Q: A tyrosine on one of the target's helices lies against the middle of this 65-residue minibinder. The target is a DUF4154 domain-containing protein from Oceanicoccus sagamiensis.

Target sequence: MALLLALVTITASTSSLAEQHTNIAELRAAYYFNALKFTRWPVEQLDSQSPLNIVLVGSDSVSDILAQKLPDYLIHGHKLSVSSLTAEQANGQSNKDLLDKAHAIYFAENTEDKYPYILGNLKRPVLTGSSIESFANHGGMVEIAYRKQSQKLVFHINTDNLKQSNISISSKLMKISNIVTDHQ

Starting binder: DDDFFTEEEKAAFLSSENGKIQLSFLLLIKTVMPEEVVEAYKKAGPEERKRLERILLDYIFRHPQ

Predicted starting complex, target first:
Amino acid sequence: MALLLALVTITASTSSLAEQHTNIAELRAAYYFNALKFTRWPVEQLDSQSPLNIVLVGSDSVSDILAQKLPDYLIHGHKLSVSSLTAEQANGQSNKDLLDKAHAIYFAENTEDKYPYILGNLKRPVLTGSSIESFANHGGMVEIAYRKQSQKLVFHINTDNLKQSNISISSKLMKISNIVTDHQ
Amino acid sequence: DDDFFTEEEKAAFLSSENGKIQLSFLLLIKTVMPEEVVEAYKKAGPEERKRLERILLDYIFRHPQ
């Protein structure tokens, strides 16, 4: 806390002409990481000694950032095991065990036409997330939605899908999220 | 379409070129940062916000709990 506040204060007192813009992909990745921090899984699927298994399906700029950054971090004290699959690999039988053990799956943009089938074959509980438009309306749980007119990111969270998977998301995150139900 | 920002926040941010992205960043840090850090970000000018974003993103990824 105090060290972080001191860093913020020092930075606000100085400026740099070489500073880079935060791009939308980095922000989407941070949004997704934040969603993981506020998620809780049933104890029978994630005990205290197991890694949190994260699968990235497909490839885009967000999934590349997640693949690069996530392996070095902890969530709720768990080491993160990160695997990357193509949509074809996720549909195939050779990677079924990996998907069956996943705690979270992120679907990259290039899986837009394939993720519904993959979702239909998943076992519970798995946190599903994506930046794909309407993901939360088409079987997904957590969508990092981009509001085209306002150019803002917002969470769209399907609470019906979460309930069916026995996965919970903290009210801290839900307060700043748009709630989606299957009857929308 | 729910409005997560005050009118003052919207006015302060939407006056600048990157203001819309910075509102999304404000939403993120409201969930994970202390109020003092959030207020410092809100009070910074648009260019200083870019520098703060780099520091705060690094902190978010490096300091998970």
């Amino acid at each position: 806390m105090a060290l972080l506040l001191a860093l913020v204060t020092i930075t606000a007192s100085t400026s740099s002409l070489a500073e880079q813009h935060t791009n939308i992909a980095e922000l989407r990745a941070a949004y997704y990481f934040n969603a993981l921090k506020f998620t809780r899984w049933p104890v029978e699927q994630l005990d205290s000694q197991s890694p949190l298994n994260i699968v990235l399906v497909g490839s885009d700029s967000v999934s590349d950032i997640l693949a690069q950054k996530l392996p070095d971090y902890l969530i709720h004290g768990h080491k993160l095991s990160v695997s990357s699959l193509t949509a074809e690999q996720a549909n195939g039988q050779s990677n079924k065990d990996l998907l069956d053990k996943a705690h979270a799956i992120y679907f990259a943009e290039n899986t837009e036409d394939k993720y519904p089938y993959i979702l239909g074959n998943l076992k519970r509980p798995v946190l599903t997330g994506s930046s794909i438009e309407s993901f939360a309306n088409h079987g997904g749980m957590v969508e990092i939605a981009y509001r085209k007119q306002s150019q803002k990111l917002v969470f769209h969270i399907n609470t019906d899908n979460l309930k069916q998977s026995n996965i919970s998301i903290s009210s801290k995150l839900m307060k700043i999220s748009n709630i989606v139900t299957d009857h929308q | 379409d729910d409005d997560f920002f005050t009118e003052e926040e919207k006015a302060a941010f939407l006056s600048s070129e990157n203001g819309k992205i910075q509102l999304s960043f404000l939403l993120l840090i409201k969930t994970v940062m202390p109020e003092e850090v959030v207020e410092a970000y809100k009070k910074a000018g648009p260019e200083e916000r870019k520098r703060l974003e780099r520091i705060l993103l690094d902190y978010i990824f490096r300091h998970p709990q």

How should I read the answers?

A: All structures and binding outcomes here are predictions from a modeled interface, not measurements. That tyrosine is target Y31. Edited residues are always the binder's, and each mutant is compared with the parent, the best design so far.

Q: Binder E53, in helix 4, hydrogen-bonds to target T22. What happens to binding with E53R?

A: It probably deteriorates. R53 still touches T22 but loses the hydrogen bond, which suggests the threonine is better served by a carboxylate acceptor.

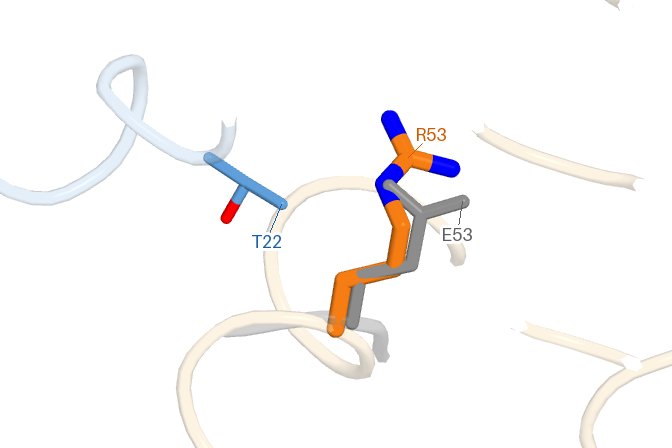
E53R beside target T22, with the old side chain gray, the new one orange and target residues blue. Each close-up shows one of several predicted models, with close polar atoms joined by dashes; the text goes by what most predictions agree on, which may be fewer bonds.

Q: L27 touches target I176, P34 has no steady partner, and F61 lies against target A29, A30, F33, K69 and Y73. Would L27I, P34I and F61I together compromise the hold?

A: Yes, likely severely. No reliable bound structure emerges. Isoleucine may not cover the patch an aromatic ring covers at 61, but any of these edits could be responsible.

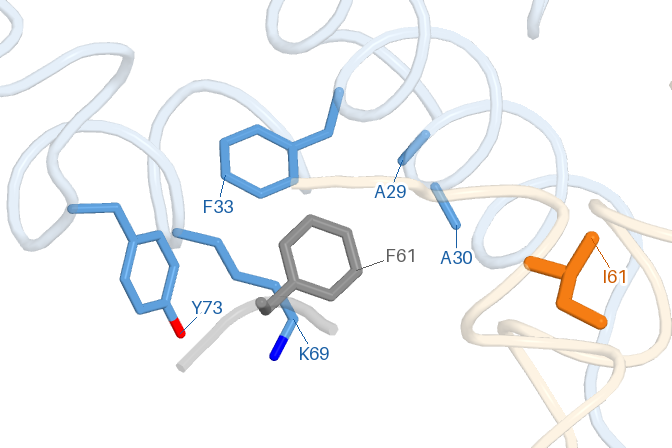
F61I laid onto the earlier pose, with target A29, A30, F33, K69 and Y73.

Q: D1 forms a salt bridge with target R147, T31 hydrogen-bonds to target N34 beside F38 and I176, and I55 grazes target L7. Would D1Q, T31Q and I55H make the binder better?

A: Probably not; it looks far worse, and its placement becomes uncertain. A polar amide may suit the greasy surroundings of position 31 poorly, though that edit is not isolated.

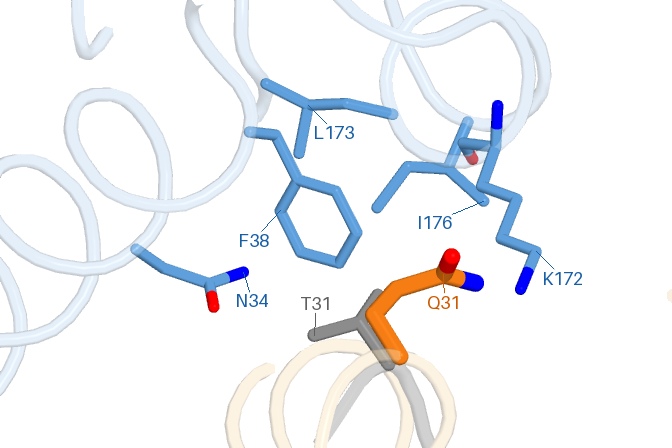
T31Q among target N34, F38, L173 and I176.

Q: E48 has no steady contact, and K50 touches target H21. Quick one: do E48D and K50Y improve binding?

A: Yes, predicted binding goes up, and this becomes the parent. D48 meets target A12, while Y50 spreads across target Q20, H21 and T22. The ring plausibly gives that loop a broader surface to rest on, but the edits share the credit.

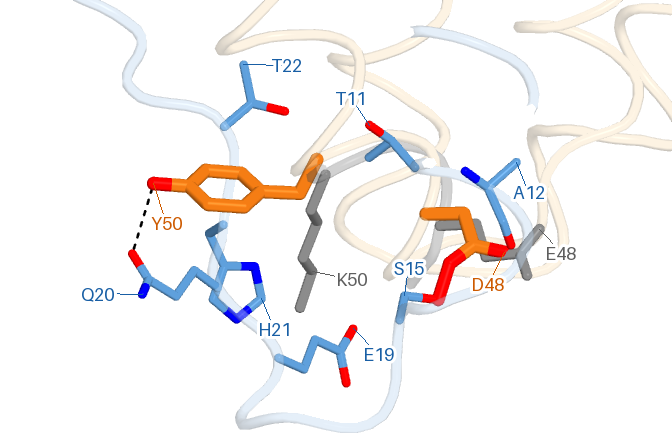
K50Y and E48D with target A12, Q20, H21 and T22.

Q: S24, in helix 2, hydrogen-bonds to the backbone of target L153, and its own backbone bonds to target Y31. What does S24E do to binding?

A: It probably deteriorates sharply, with no dependable binding arrangement. This close to the target's backbone, there may be room for a small hydroxyl but not a long, charged side chain.

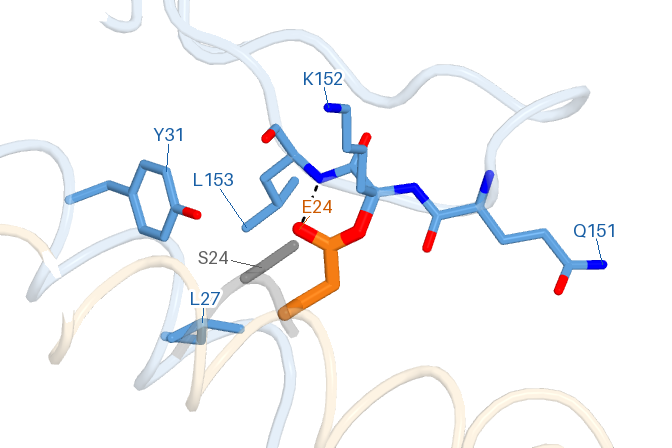
S24E near target Y31, Q151, K152 and L153.

Q: F5 touches target K152, and P64 touches target F33 and K37. Would F5L with P64V weaken the hold?

A: Yes, likely by a lot. The model cannot settle on a complex. Losing an aromatic face against the lysine or the proline's stiffness near the chain end could each explain it.

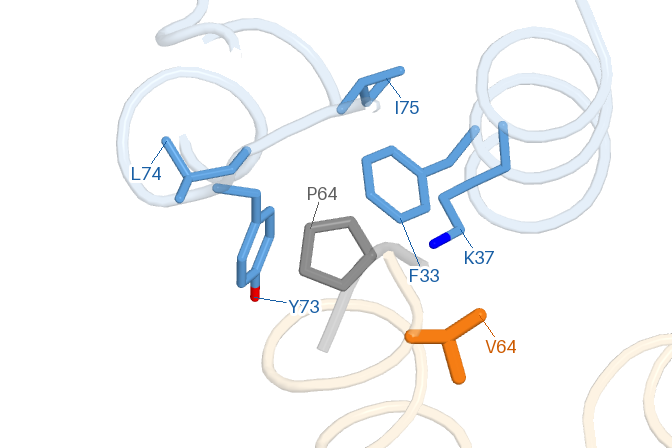
P64V near target F33, K37 and L74.

Q: F25 rests against target L27. Would F25Q be an improvement?

A: Probably not; it looks far worse, leaving the binder without a trustworthy placement. Glutamine is a poor partner for leucine, and the ring may also support the binder's own core.

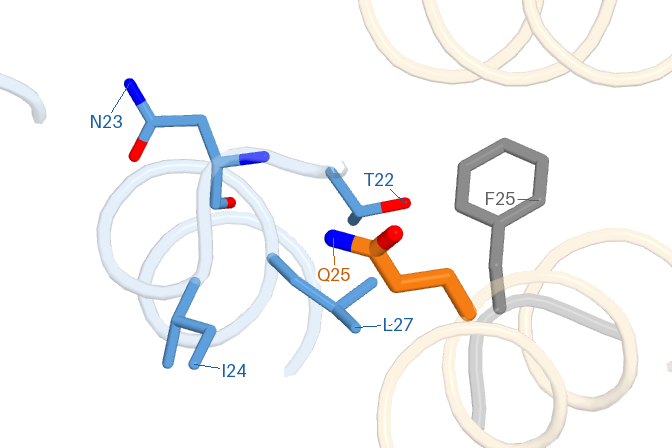
F25Q laid onto the earlier pose, near target I24 and L27.

Q: L28 nestles among target A30, Y31 and N34. Does L28V bind better?

A: No, it is predicted to bind far worse, and no convincing complex forms. Valine is hydrophobic too, but shorter and less comfortable in a helix, so reach and shape probably matter here.

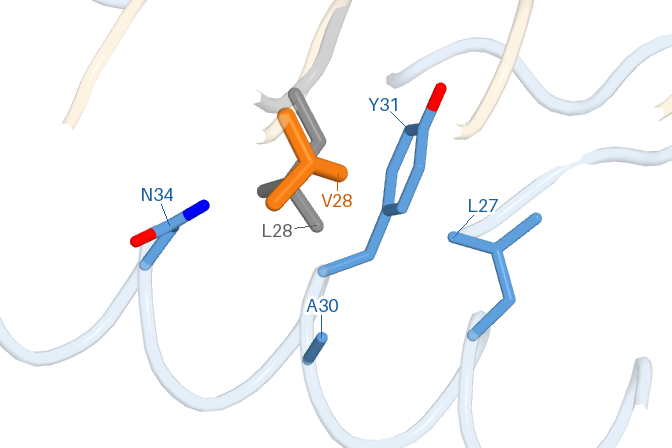
L28V facing target A30, Y31 and N34.

Q: E47 skims target L17, A18 and E19, and Y50 covers target Q20 to T22. What happens with E47F and Y50R?

A: Binding probably falls steeply. F47 finds no steady partner. R50 gains a salt bridge to target E19 and keeps H21, but loses Q20 and T22. The charge pair may not repay the lost ring, though exposed F47 could also cost something.

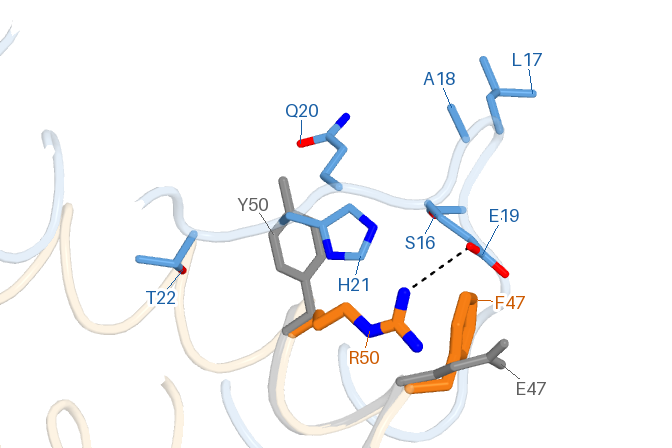
Y50R and E47F along the target loop from S16 to T22.

Q: S24 bonds to the backbone of target L153, and R51 touches target T11, S15 and L17. Would S24Y with R51N compromise the hold?

A: Yes, likely badly. Y24 reaches target L27 and Y146 and bonds to the backbone of Q151 and K152, but gives up the L153 bond. N51 only brushes the target. As with S24E, bulk at 24 may disturb the fit despite the added contacts, although R51N clouds the reading.

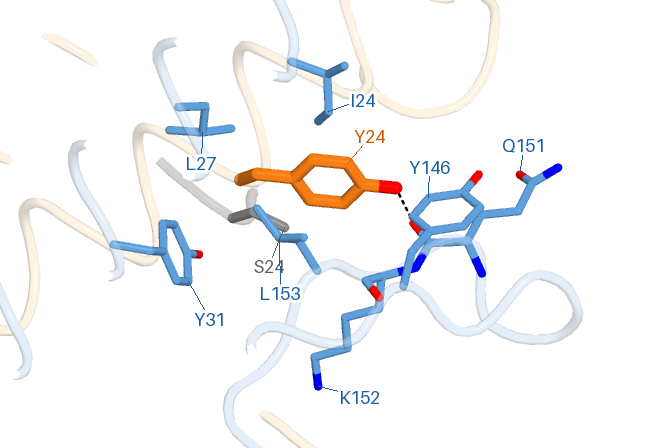
S24Y among target Y31, Y146, Q151, K152 and L153.

Q: D3, in the opening loop, has no steady target contact. Would D3K make the binder better?

A: Probably, yes, and it is carried forward. K3 just grazes target N178, and binder D1 loses its salt bridge to target R147. The contacts do not explain the gain.

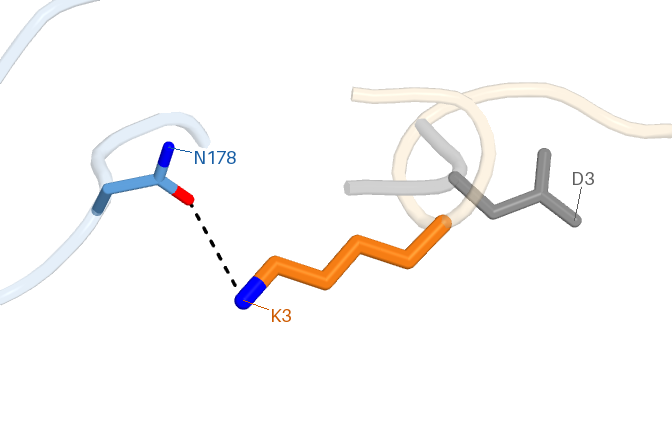
D3K beside target N178.

Q: F4 lies against target I176 and S177, and Y50 against target Q20 and H21. Do F4L and Y50M raise binding?

A: No, predicted binding drops sharply. L4 keeps only I176, and M50 only H21. Both edits trade a ring for an aliphatic chain, so lost coverage is a plausible cause at either site.

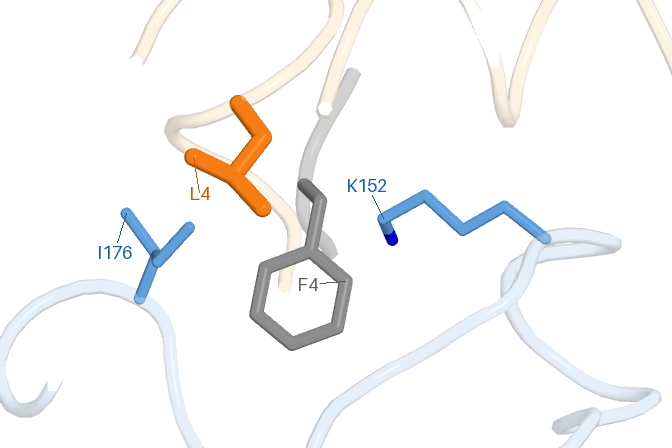
F4L with target K152 and I176, the old binder laid onto the new pose.

Q: R62 leans on target Y73. What happens to binding with R62K?

A: It probably improves, giving a new parent. The backbone of K62 hydrogen-bonds to Y73, and binder L28 picks up target L27. The slimmer side chain may let the binder settle more snugly.

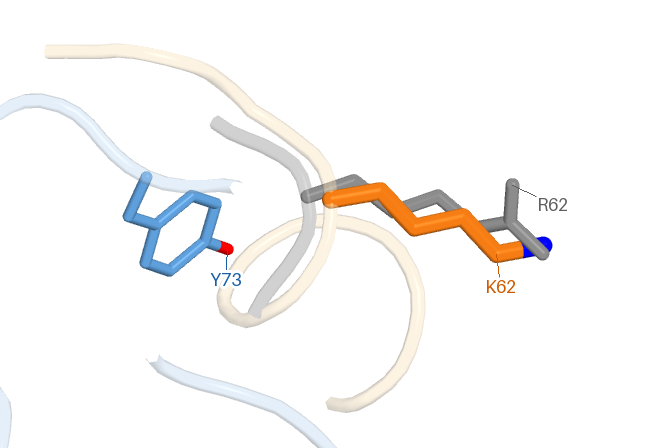
R62K beside target Y73, the old binder laid onto the new pose.

Q: D2 forms a salt bridge with target K152. Would D2N loosen the hold?

A: Yes, likely a great deal. N2 still hydrogen-bonds to K152, but the charge pairing is gone. Since the side chains are nearly the same size, the negative charge is probably what counts.

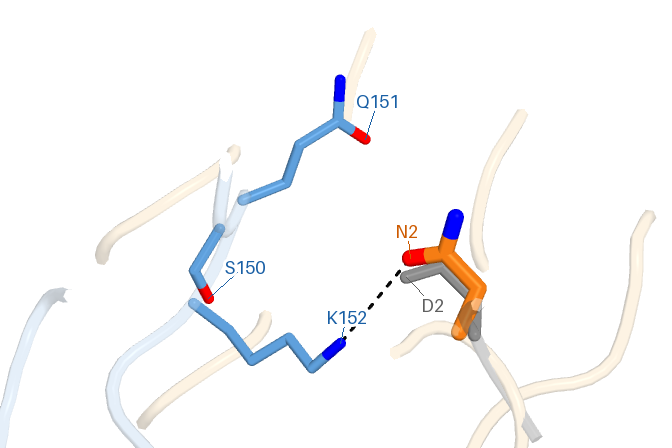
D2N near target S150, Q151 and K152.

Q: K20 hydrogen-bonds to target Q151, T31 bonds to target N34 beside F38 and I176, and D48 grazes target A12. Would K20E, T31M and D48E make a better binder?

A: Probably, yes, and all are kept. E20 hydrogen-bonds to target Y146 while still touching Q151. M31 gives up the N34 bond but extends to target L173, and the restored E48 still only grazes A12. Methionine plausibly fills a hydrophobic pocket that glutamine would suit poorly, but no mutant separates these edits.

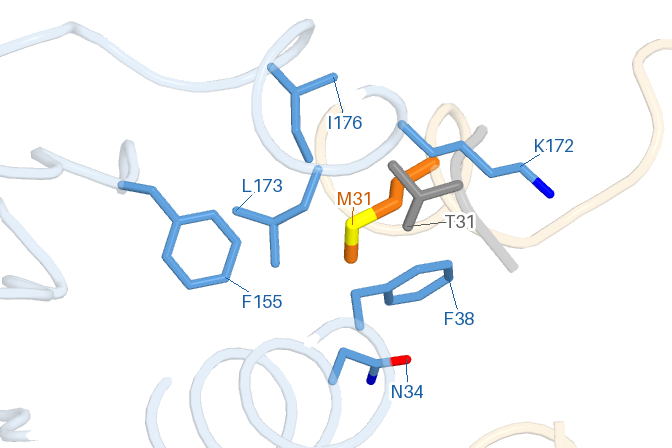
T31M among target N34, F38, L173 and I176.

Q: K10 sits near the like charge of target K152, and E48 grazes target A12. Do K10N and E48K improve binding?

A: No, it is predicted to bind worse. N10 removes the repulsion and only brushes K152, while K48 hydrogen-bonds to the backbone of target A12 and T14. Both look helpful, so the local contacts leave this unexplained, though binder L27 and L28 lose touch with target V154 and A30, respectively.

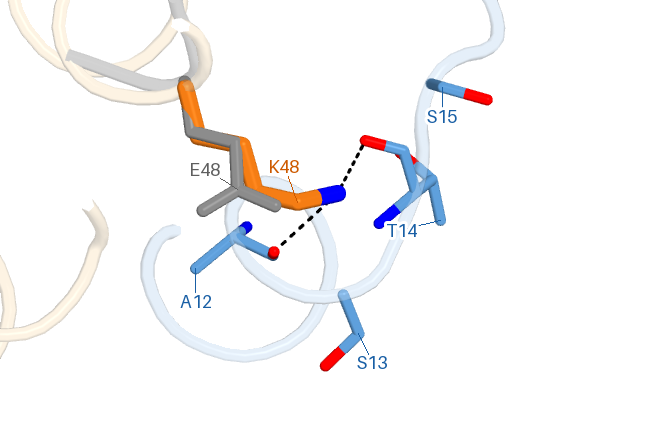
E48K beside target A12, S13, T14 and S15.

Q: Which design comes out best?

A: The one carrying D3K, K20E, T31M, K50Y and R62K. It is predicted to bind far better than the start, with a confidently modeled interface.

Final binder: DDKFFTEEEKAAFLSSENGEIQLSFLLLIKMVMPEEVVEAYKKAGPEERYRLERILLDYIFKHPQ

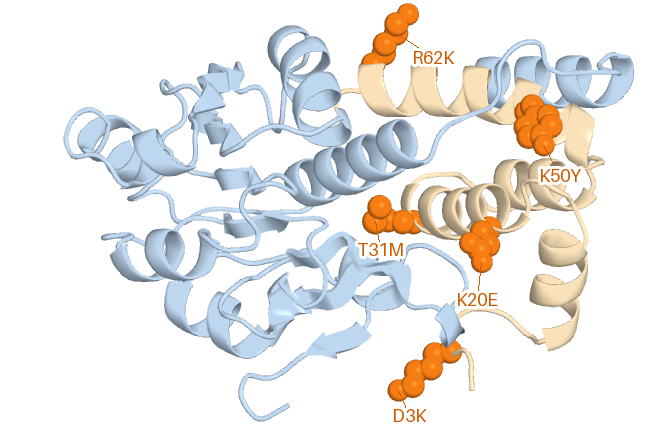
The final complex, target pale blue and binder pale orange, with side chains that differ from the start as orange spheres.

Q: What does this target want from a binder?

A: The predictions favor a closely fitted helix 2: a small serine at 24 against target L153, phenylalanine at 25 against target L27, and leucine at 28 against target A30, Y31 and N34. Around it they favor an acid at 2 for target K152, a hydrogen-bond acceptor at 53 for target T22, and lysine over arginine at 62 and over aspartate at 3.

The evidence is less direct, coming from combined edits, for methionine at 31 in the target's F38, L173 and I176 pocket, and for glutamate at 20 by target Y146. The same goes for aromatic rings at 4, 50 and 61, facing target I176, H21 and F33 respectively.

The modeled results argue against enlarging 24, making 25 polar, shortening 28 or neutralizing 2. They also caution against assuming that a new salt bridge or hydrogen bond makes up for a poorer fit elsewhere.